Mutating a nanobody against a ChrR-like cupin protein

The target is a bacterial ChrR-like cupin domain-containing protein: MTENNVEHQDQLVGRYVQMDEQDWVPFPDALCDGPITWKLLNVSPEMGAWTAIFDCPEGSSFNAHIHIGPGEYFLTKGKMSVRGGDDRGGATAVAPGYGYEPCNARHDQTYFHEDSEFYMTFLGPLNFIDPDGNTIALVTWQEVQGAWEAS

The starting nanobody, numbered sequentially rather than by an antibody scheme, is: EVQLVESGGGLVQPGGSLRLSCAASGFEDDLKNMYWVRQAPGKGLEWVATINSSGTVTYYVDSVKGRFTISRDNAKKSLYLQMNSLRAEDTAVYYCARRAPGKRRSRRRRRGFGYRGQGTLVTVSS

Folding the sequences together gives this model.
């Protein structure tokens, strides 16, 4: 309250996040393997969207999931593969690189071959699945915000 | 208590084959990658292969591609490495491994931890 000098309803308030002043928070262990950490940069409930940056050590991975909404990412450091990489009909990204995940994109795993860092905006939920394709967890902006705060 | 126990190592001639096994116990879930790593005499640890939780996605270091096959049996909580066309440079202690989860970090960095077993020695010699 004392630090907030904006009392008017019609003022636009921007957002700035200084990266080195936020902790890296563990990503939920049920949804990944290895010591992945992240920082939540923004949540937009009205769009169902969220933005984060991920620190993904060599050998770590995100579990199987489907992108319900599209997303865009920028890999600033490292190397990652989906679906076993180029050799197995998947894809491999090497920093620096841009990627786009369309709606319904399915990854059996997102695997990090090197210490990696990427920034991503998600425009909808992630559906984490078991090997039979059944939903384990549906991750929306609400779950993301809750996981960040509970860390 | 979590444990990883490797077996199946031994002495083999170049061109030969061995099958390594790893029995895992004490872990609470099966939704994790498993890894083989090795340490040659006088050298550091080298990653060899990774397999995802369902066994459907695998990765290998370039030097073993086409010769080694990682597999797992989740019902038996076991990990395997089939090693074919063995070469002298494959001589090493082989370990199975799992990674530990992440931890909250402030500006001062702290690493998470991993688990590995005692290892099994593979010697490839004529």

All structures and binding outcomes here are computational predictions, and none comes from an experiment.

The R104W candidate is one to drop, as it is predicted to bind worse than its parent, the starting nanobody. Arg104, in the binder's CDR3 loop, forms a salt bridge with the target's Asp23 and a hydrogen bond with its Ser151. With tryptophan there, the binder cannot be placed reliably. Losing the positive partner for Asp23 is a plausible cause, though the bulky ring may also contribute.

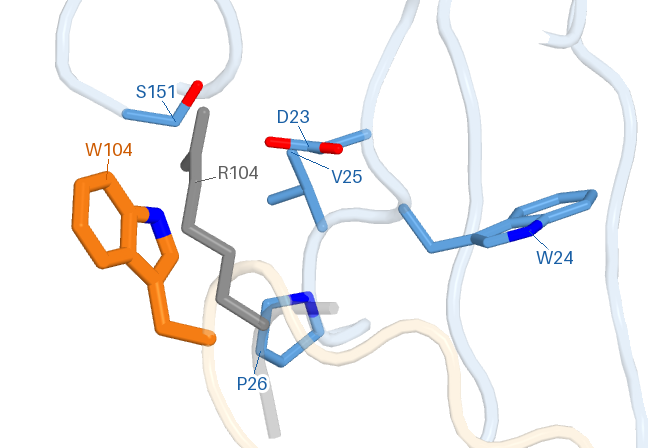
R104W near target Asp23, Trp24 and Ser151, with the old side chain in gray, the new one in orange and target residues in blue. Here and below, any dashes link polar atoms that lie close in one sampled model; only those that persist from model to model count as bonds in the text.

Under R99Y, the interface is expected to become neither stronger nor weaker, so the parent stays. Arg99 in CDR3 lies against the target's Gly34, Pro35 and Gly59 and hydrogen-bonds to the backbone of its Glu58. Tyrosine keeps all but the Gly59 contact, which suggests that this position does not need a charge.

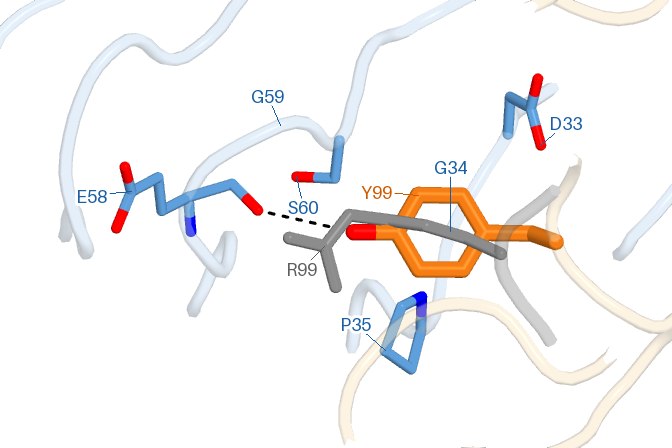
R99Y beside target Gly34, Pro35, Glu58 and Gly59.

Modeling suggests that the binder loses affinity with N33W. Asn33 in CDR1 hydrogen-bonds to the target's Ser61 and Gln109 and, through its backbone, to target Asp33. Tryptophan gives up these bonds and rests along the target's Asp33 to Pro35, Gly59 and Ser60 in a different binding pose. Broader contact apparently cannot replace well-placed polar bonds.

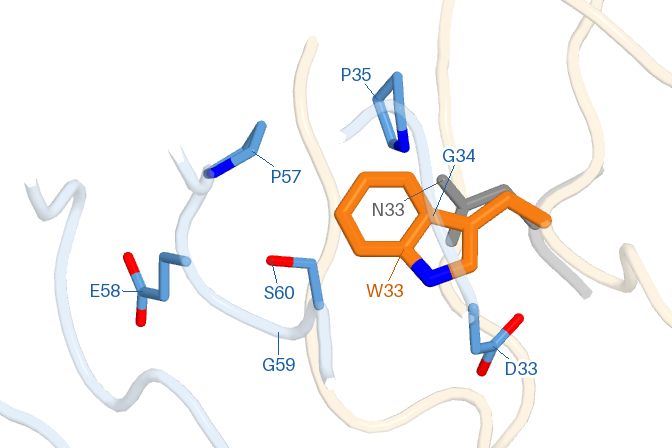
N33W near target Asp33, Pro35 and Ser60, with the old binder overlaid on the new pose.

The Y59E candidate is dropped, with far worse predicted binding. Tyr59 in CDR2 nestles against the target's Ser81, Tyr111 and His113, whereas the glutamate version finds no dependable pose. A flexible, charged side chain is probably a poor substitute for a ring among these aromatic neighbors.

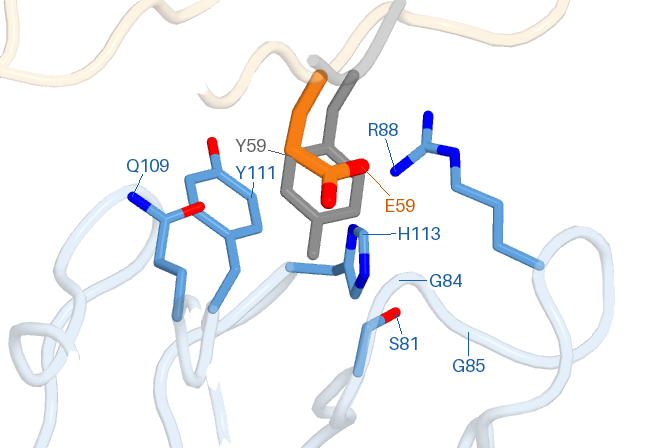
Y59E with target Ser81, Tyr111 and His113.

Under Y59W, the interface is predicted to become much weaker. Tryptophan is aromatic too, yet the tyrosine's fit against target Ser81, Tyr111 and His113 gives way to an uncertain placement of the binder. The site seems sensitive to the size and shape of the ring.

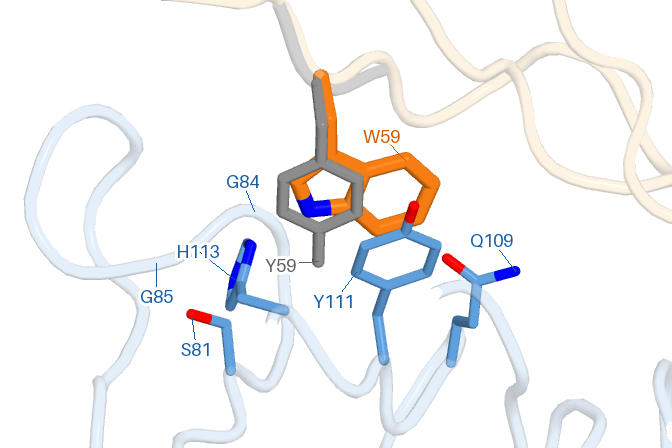
Y59W overlaid on the parent's pose, near target Ser81, Tyr111 and His113.

With N52Y, modeling points to a large loss of affinity. Asn52 in CDR2 only grazes the target's Asp108 and Gln109, and tyrosine leaves no convincing bound arrangement. Such light contacts do not explain the loss, although there may be too little room for a ring.

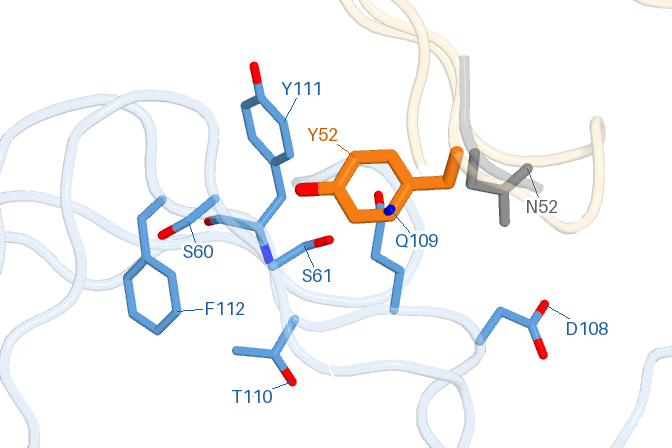
N52Y overlaid on the parent's pose, near target Asp108, Gln109 and Tyr111.

The T56K candidate is set aside because it is expected to bind far worse. Thr56 in CDR2 has no consistent contact with the target, yet a long, positive lysine in its place leaves the pose unresolved. The contacts offer no explanation.

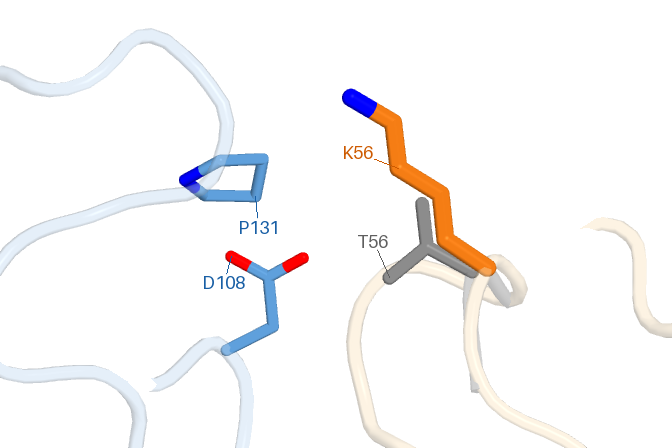
T56K overlaid on the parent's pose, with target Asp108 and Pro131.

Under T50Y, the computed interface becomes far weaker. Thr50 in CDR2 sits against the target's Tyr111 and hydrogen-bonds to it, while the mutant cannot be positioned with confidence. Tyrosine also has a hydroxyl, but holds it much farther out, on a ring that may crowd the site.

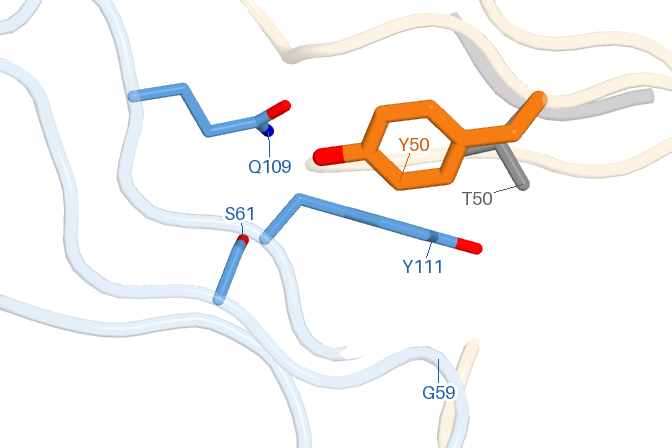
T50Y overlaid on the parent's pose, near target Ser61, Gln109 and Tyr111.

Modeling suggests that N33Y costs the binder a great deal of affinity. The parent's Asn33 bonds to target Asp33, Ser61 and Gln109, but tyrosine yields no trustworthy pose. Together with N33W, this implies that a compact amide suits this polar patch better than a large ring does.

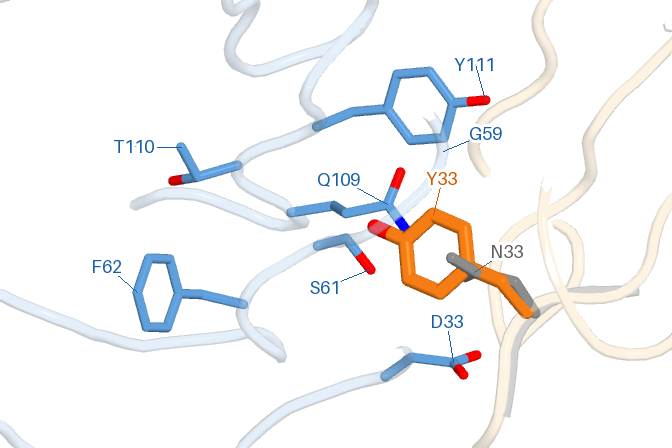
N33Y overlaid on the parent's pose, near target Asp33, Ser61 and Gln109.

The R99L candidate is a keeper, predicted to bind better, and becomes the new parent. Leucine gives up arginine's hydrogen bond to the target's Glu58 backbone, keeps contact with its Gly34, Pro35 and Gly59, and adds its Ser60. Elsewhere, binder Arg109 gains contact with target Pro57 and a salt bridge to target Asp115. A compact hydrophobic side chain may suit this glycine and proline surface better than arginine or tyrosine, though some of the benefit could come through Arg109.

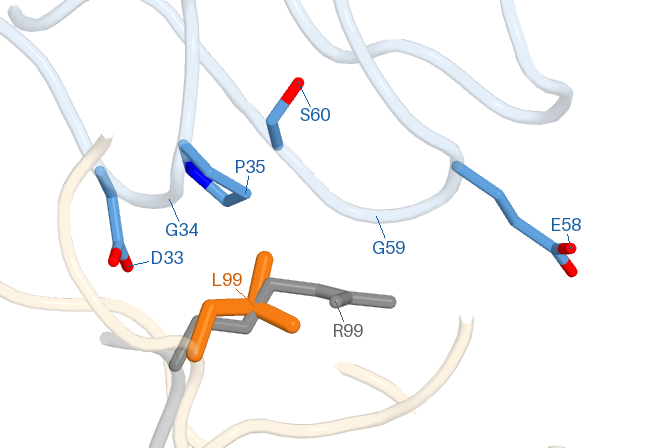
R99L beside target Gly34, Pro35, Gly59 and Ser60.

Under Y59F, the interface is expected to weaken sharply. In the new parent, Tyr59 touches target Ser81, Gly84, Tyr111 and His113 and hydrogen-bonds to the Gly84 backbone. Phenylalanine lacks only the hydroxyl, yet no reliable pose emerges. Alongside the glutamate and tryptophan results, this suggests that the site favors tyrosine's particular combination of ring and hydroxyl.

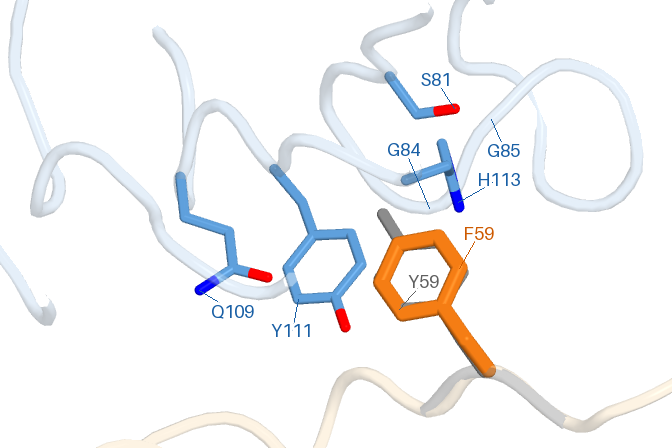
Y59F overlaid on the parent's pose, near target Ser81, Gly84, Tyr111 and His113.

With T50D, the binder's modeled affinity falls steeply. Aspartate preserves threonine's contact and hydrogen bond with target Tyr111, so the local contacts do not account for the fall. Elsewhere, the binder loses the hydrogen bond from its Thr58 to target Arg88, the contact of its Leu99 with target Gly59, and the salt bridge from its Arg109 to target Asp55. Binder Ser54 and Arg108 newly touch target Pro131 and Asp55, respectively. One possibility is that a negative charge is costly to shield from water at position 50.

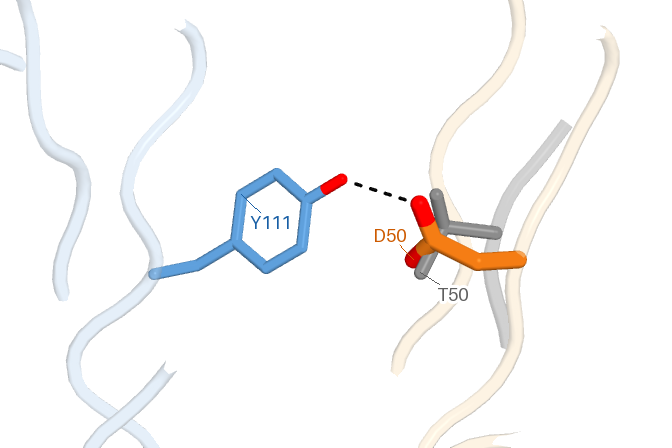
T50D beside target Tyr111.

The R105G candidate brings no predicted gain or loss and is not carried forward. Arg105 in CDR3 leans on the target's Trp24, hydrogen-bonds to its Thr37 and forms a salt bridge with its Asp55. Glycine retains only a backbone-to-backbone hydrogen bond with Trp24. Binder Arg104 and Arg107 pick up contacts with target Pro26 and Trp24, respectively, while binder Thr58, Leu99 and Pro101 give some up. The arginine-rich loop may be rearranging to compensate.

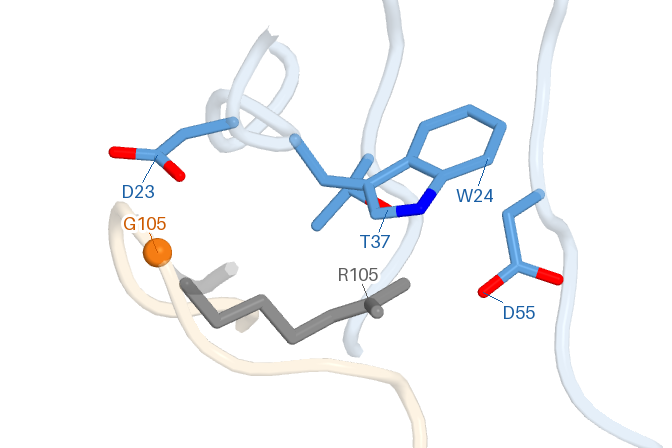
R105G with target Asp23, Trp24, Thr37 and Asp55.

Under G102A, the interface is predicted to become stronger, and this mutation joins R99L in the parent. Gly102 in CDR3 only brushes the target's Pro26, Gly34 and Pro35, whereas alanine settles against both prolines. Its methyl group probably fills a small nonpolar gap and may stiffen the loop. The neighbors shift too: binder Arg105 takes over the salt bridge to target Asp23 from binder Arg104, gains contact with target Val25 and loses its backbone bond to target Trp24.

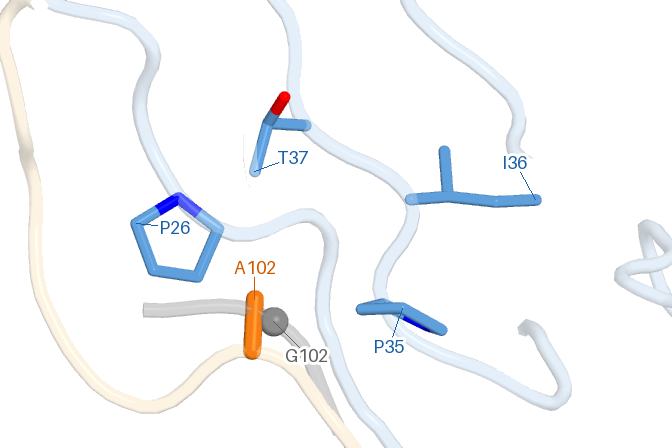
G102A beside target Pro26, Pro35, Ile36 and Thr37.

Modeling of T50Y on this updated parent suggests a large loss of affinity. Binder Thr50 still touches and hydrogen-bonds to target Tyr111, and tyrosine again leaves the placement in doubt. The CDR3 mutations do not appear to have made a ring any easier to accommodate here.

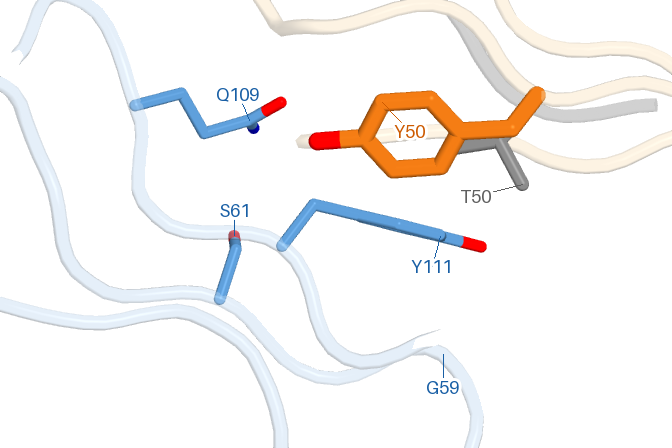
T50Y overlaid on the updated parent's pose, near target Gly59, Ser61, Gln109 and Tyr111.

The R104S candidate is predicted to bind about as well as the parent, which stays in place. Binder Arg104 now only skims target Trp24 and Pro26, and serine does the same. When R104W was tried, this position held the salt bridge to target Asp23. With binder Arg105 in that role, the charge at 104 seems dispensable.

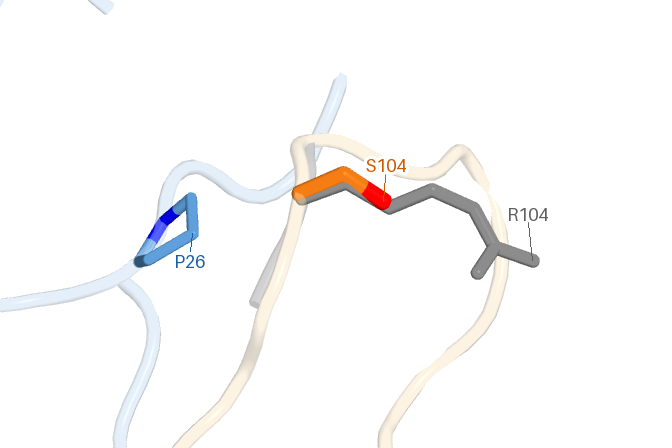
R104S near target Pro26.

Under S54G, the computed interface is neither stronger nor weaker, and the parent is unchanged. Neither serine nor glycine at this CDR2 position makes lasting contact with the target, so there is probably little to lose by removing the side chain.

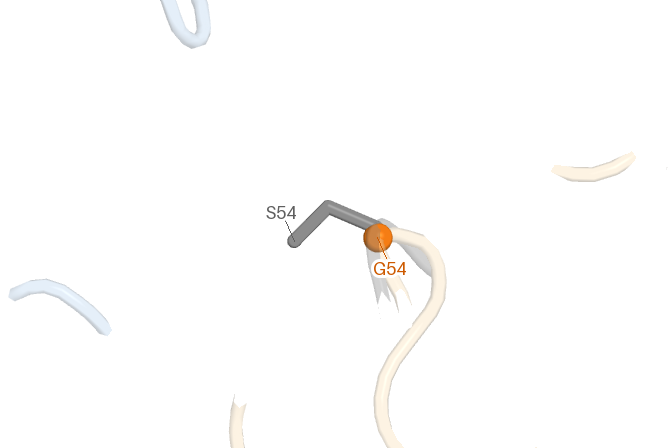
S54G, with no target residue close enough to be drawn.

Modeling suggests that the binder retains its affinity with D30R, and the mutation is not adopted. Asp30 in CDR1 has no regular partner on the target. Arginine reaches target Ala30, but binder Asn33 loses a hydrogen bond to target Asp33, and the two changes may offset each other.

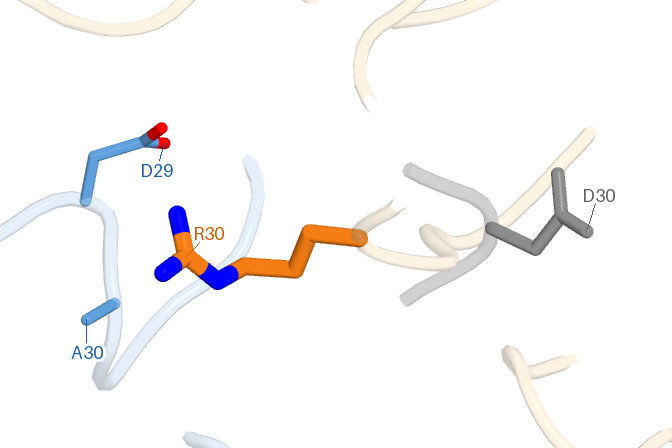
D30R near target Asp29 and Ala30, with the old binder overlaid on the new pose.

The best design overall carries R99L and G102A. It is predicted to bind far better than the starting nanobody, although confidence in its modeled interface is only moderate.

Its sequence is: EVQLVESGGGLVQPGGSLRLSCAASGFEDDLKNMYWVRQAPGKGLEWVATINSSGTVTYYVDSVKGRFTISRDNAKKSLYLQMNSLRAEDTAVYYCARLAPAKRRSRRRRRGFGYRGQGTLVTVSS

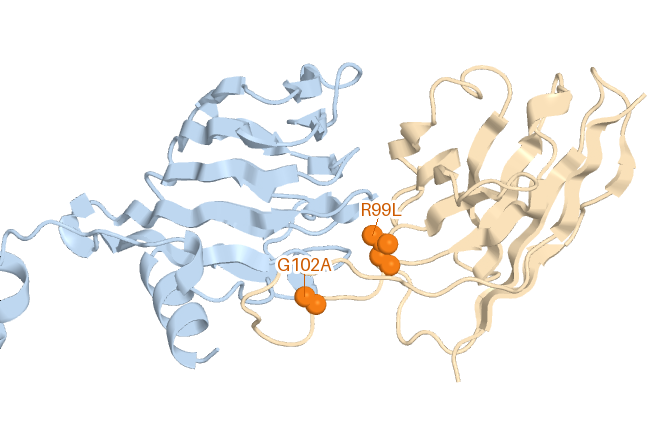
The whole final complex, with the target in pale blue, the binder in pale orange and the R99L and G102A side chains as orange spheres.

Against this target, the predictions favor a precise fit in and around CDR1 and CDR2. The binder does best with a small amide at Asn33 for target Asp33, Ser61 and Gln109, a small neutral hydroxyl side chain at Thr50 for target Tyr111, and tyrosine itself at 59 for target Ser81, Tyr111 and His113. Binder Lys32 adds a salt bridge to target Asp29, and binder Tyr35 bonds to the target's Gly59 backbone, though neither position was mutated.

In CDR3, the predictions favor modest hydrophobic side chains, with Leu99 against target Gly34, Gly59 and Ser60, and Ala102 against target Pro26 and Pro35. Farther along the loop, positive charges meet the target's acidic surface. Binder Arg105 and Arg107 pair with target Asp23, Arg109 with target Asp55 and Glu117, and Arg111 with target Asp55 and Asp115. An individual arginine at 104 or 105 appears replaceable as long as Asp23 keeps a partner.

The predictions argue against large aromatic residues at binder positions 33, 50 and 52, aspartate at 50, lysine at 56, tryptophan at 104 when that position pairs with target Asp23, and even a conservative replacement of Tyr59. Positions 30 and 54 tolerate the mutations tried, without any predicted benefit.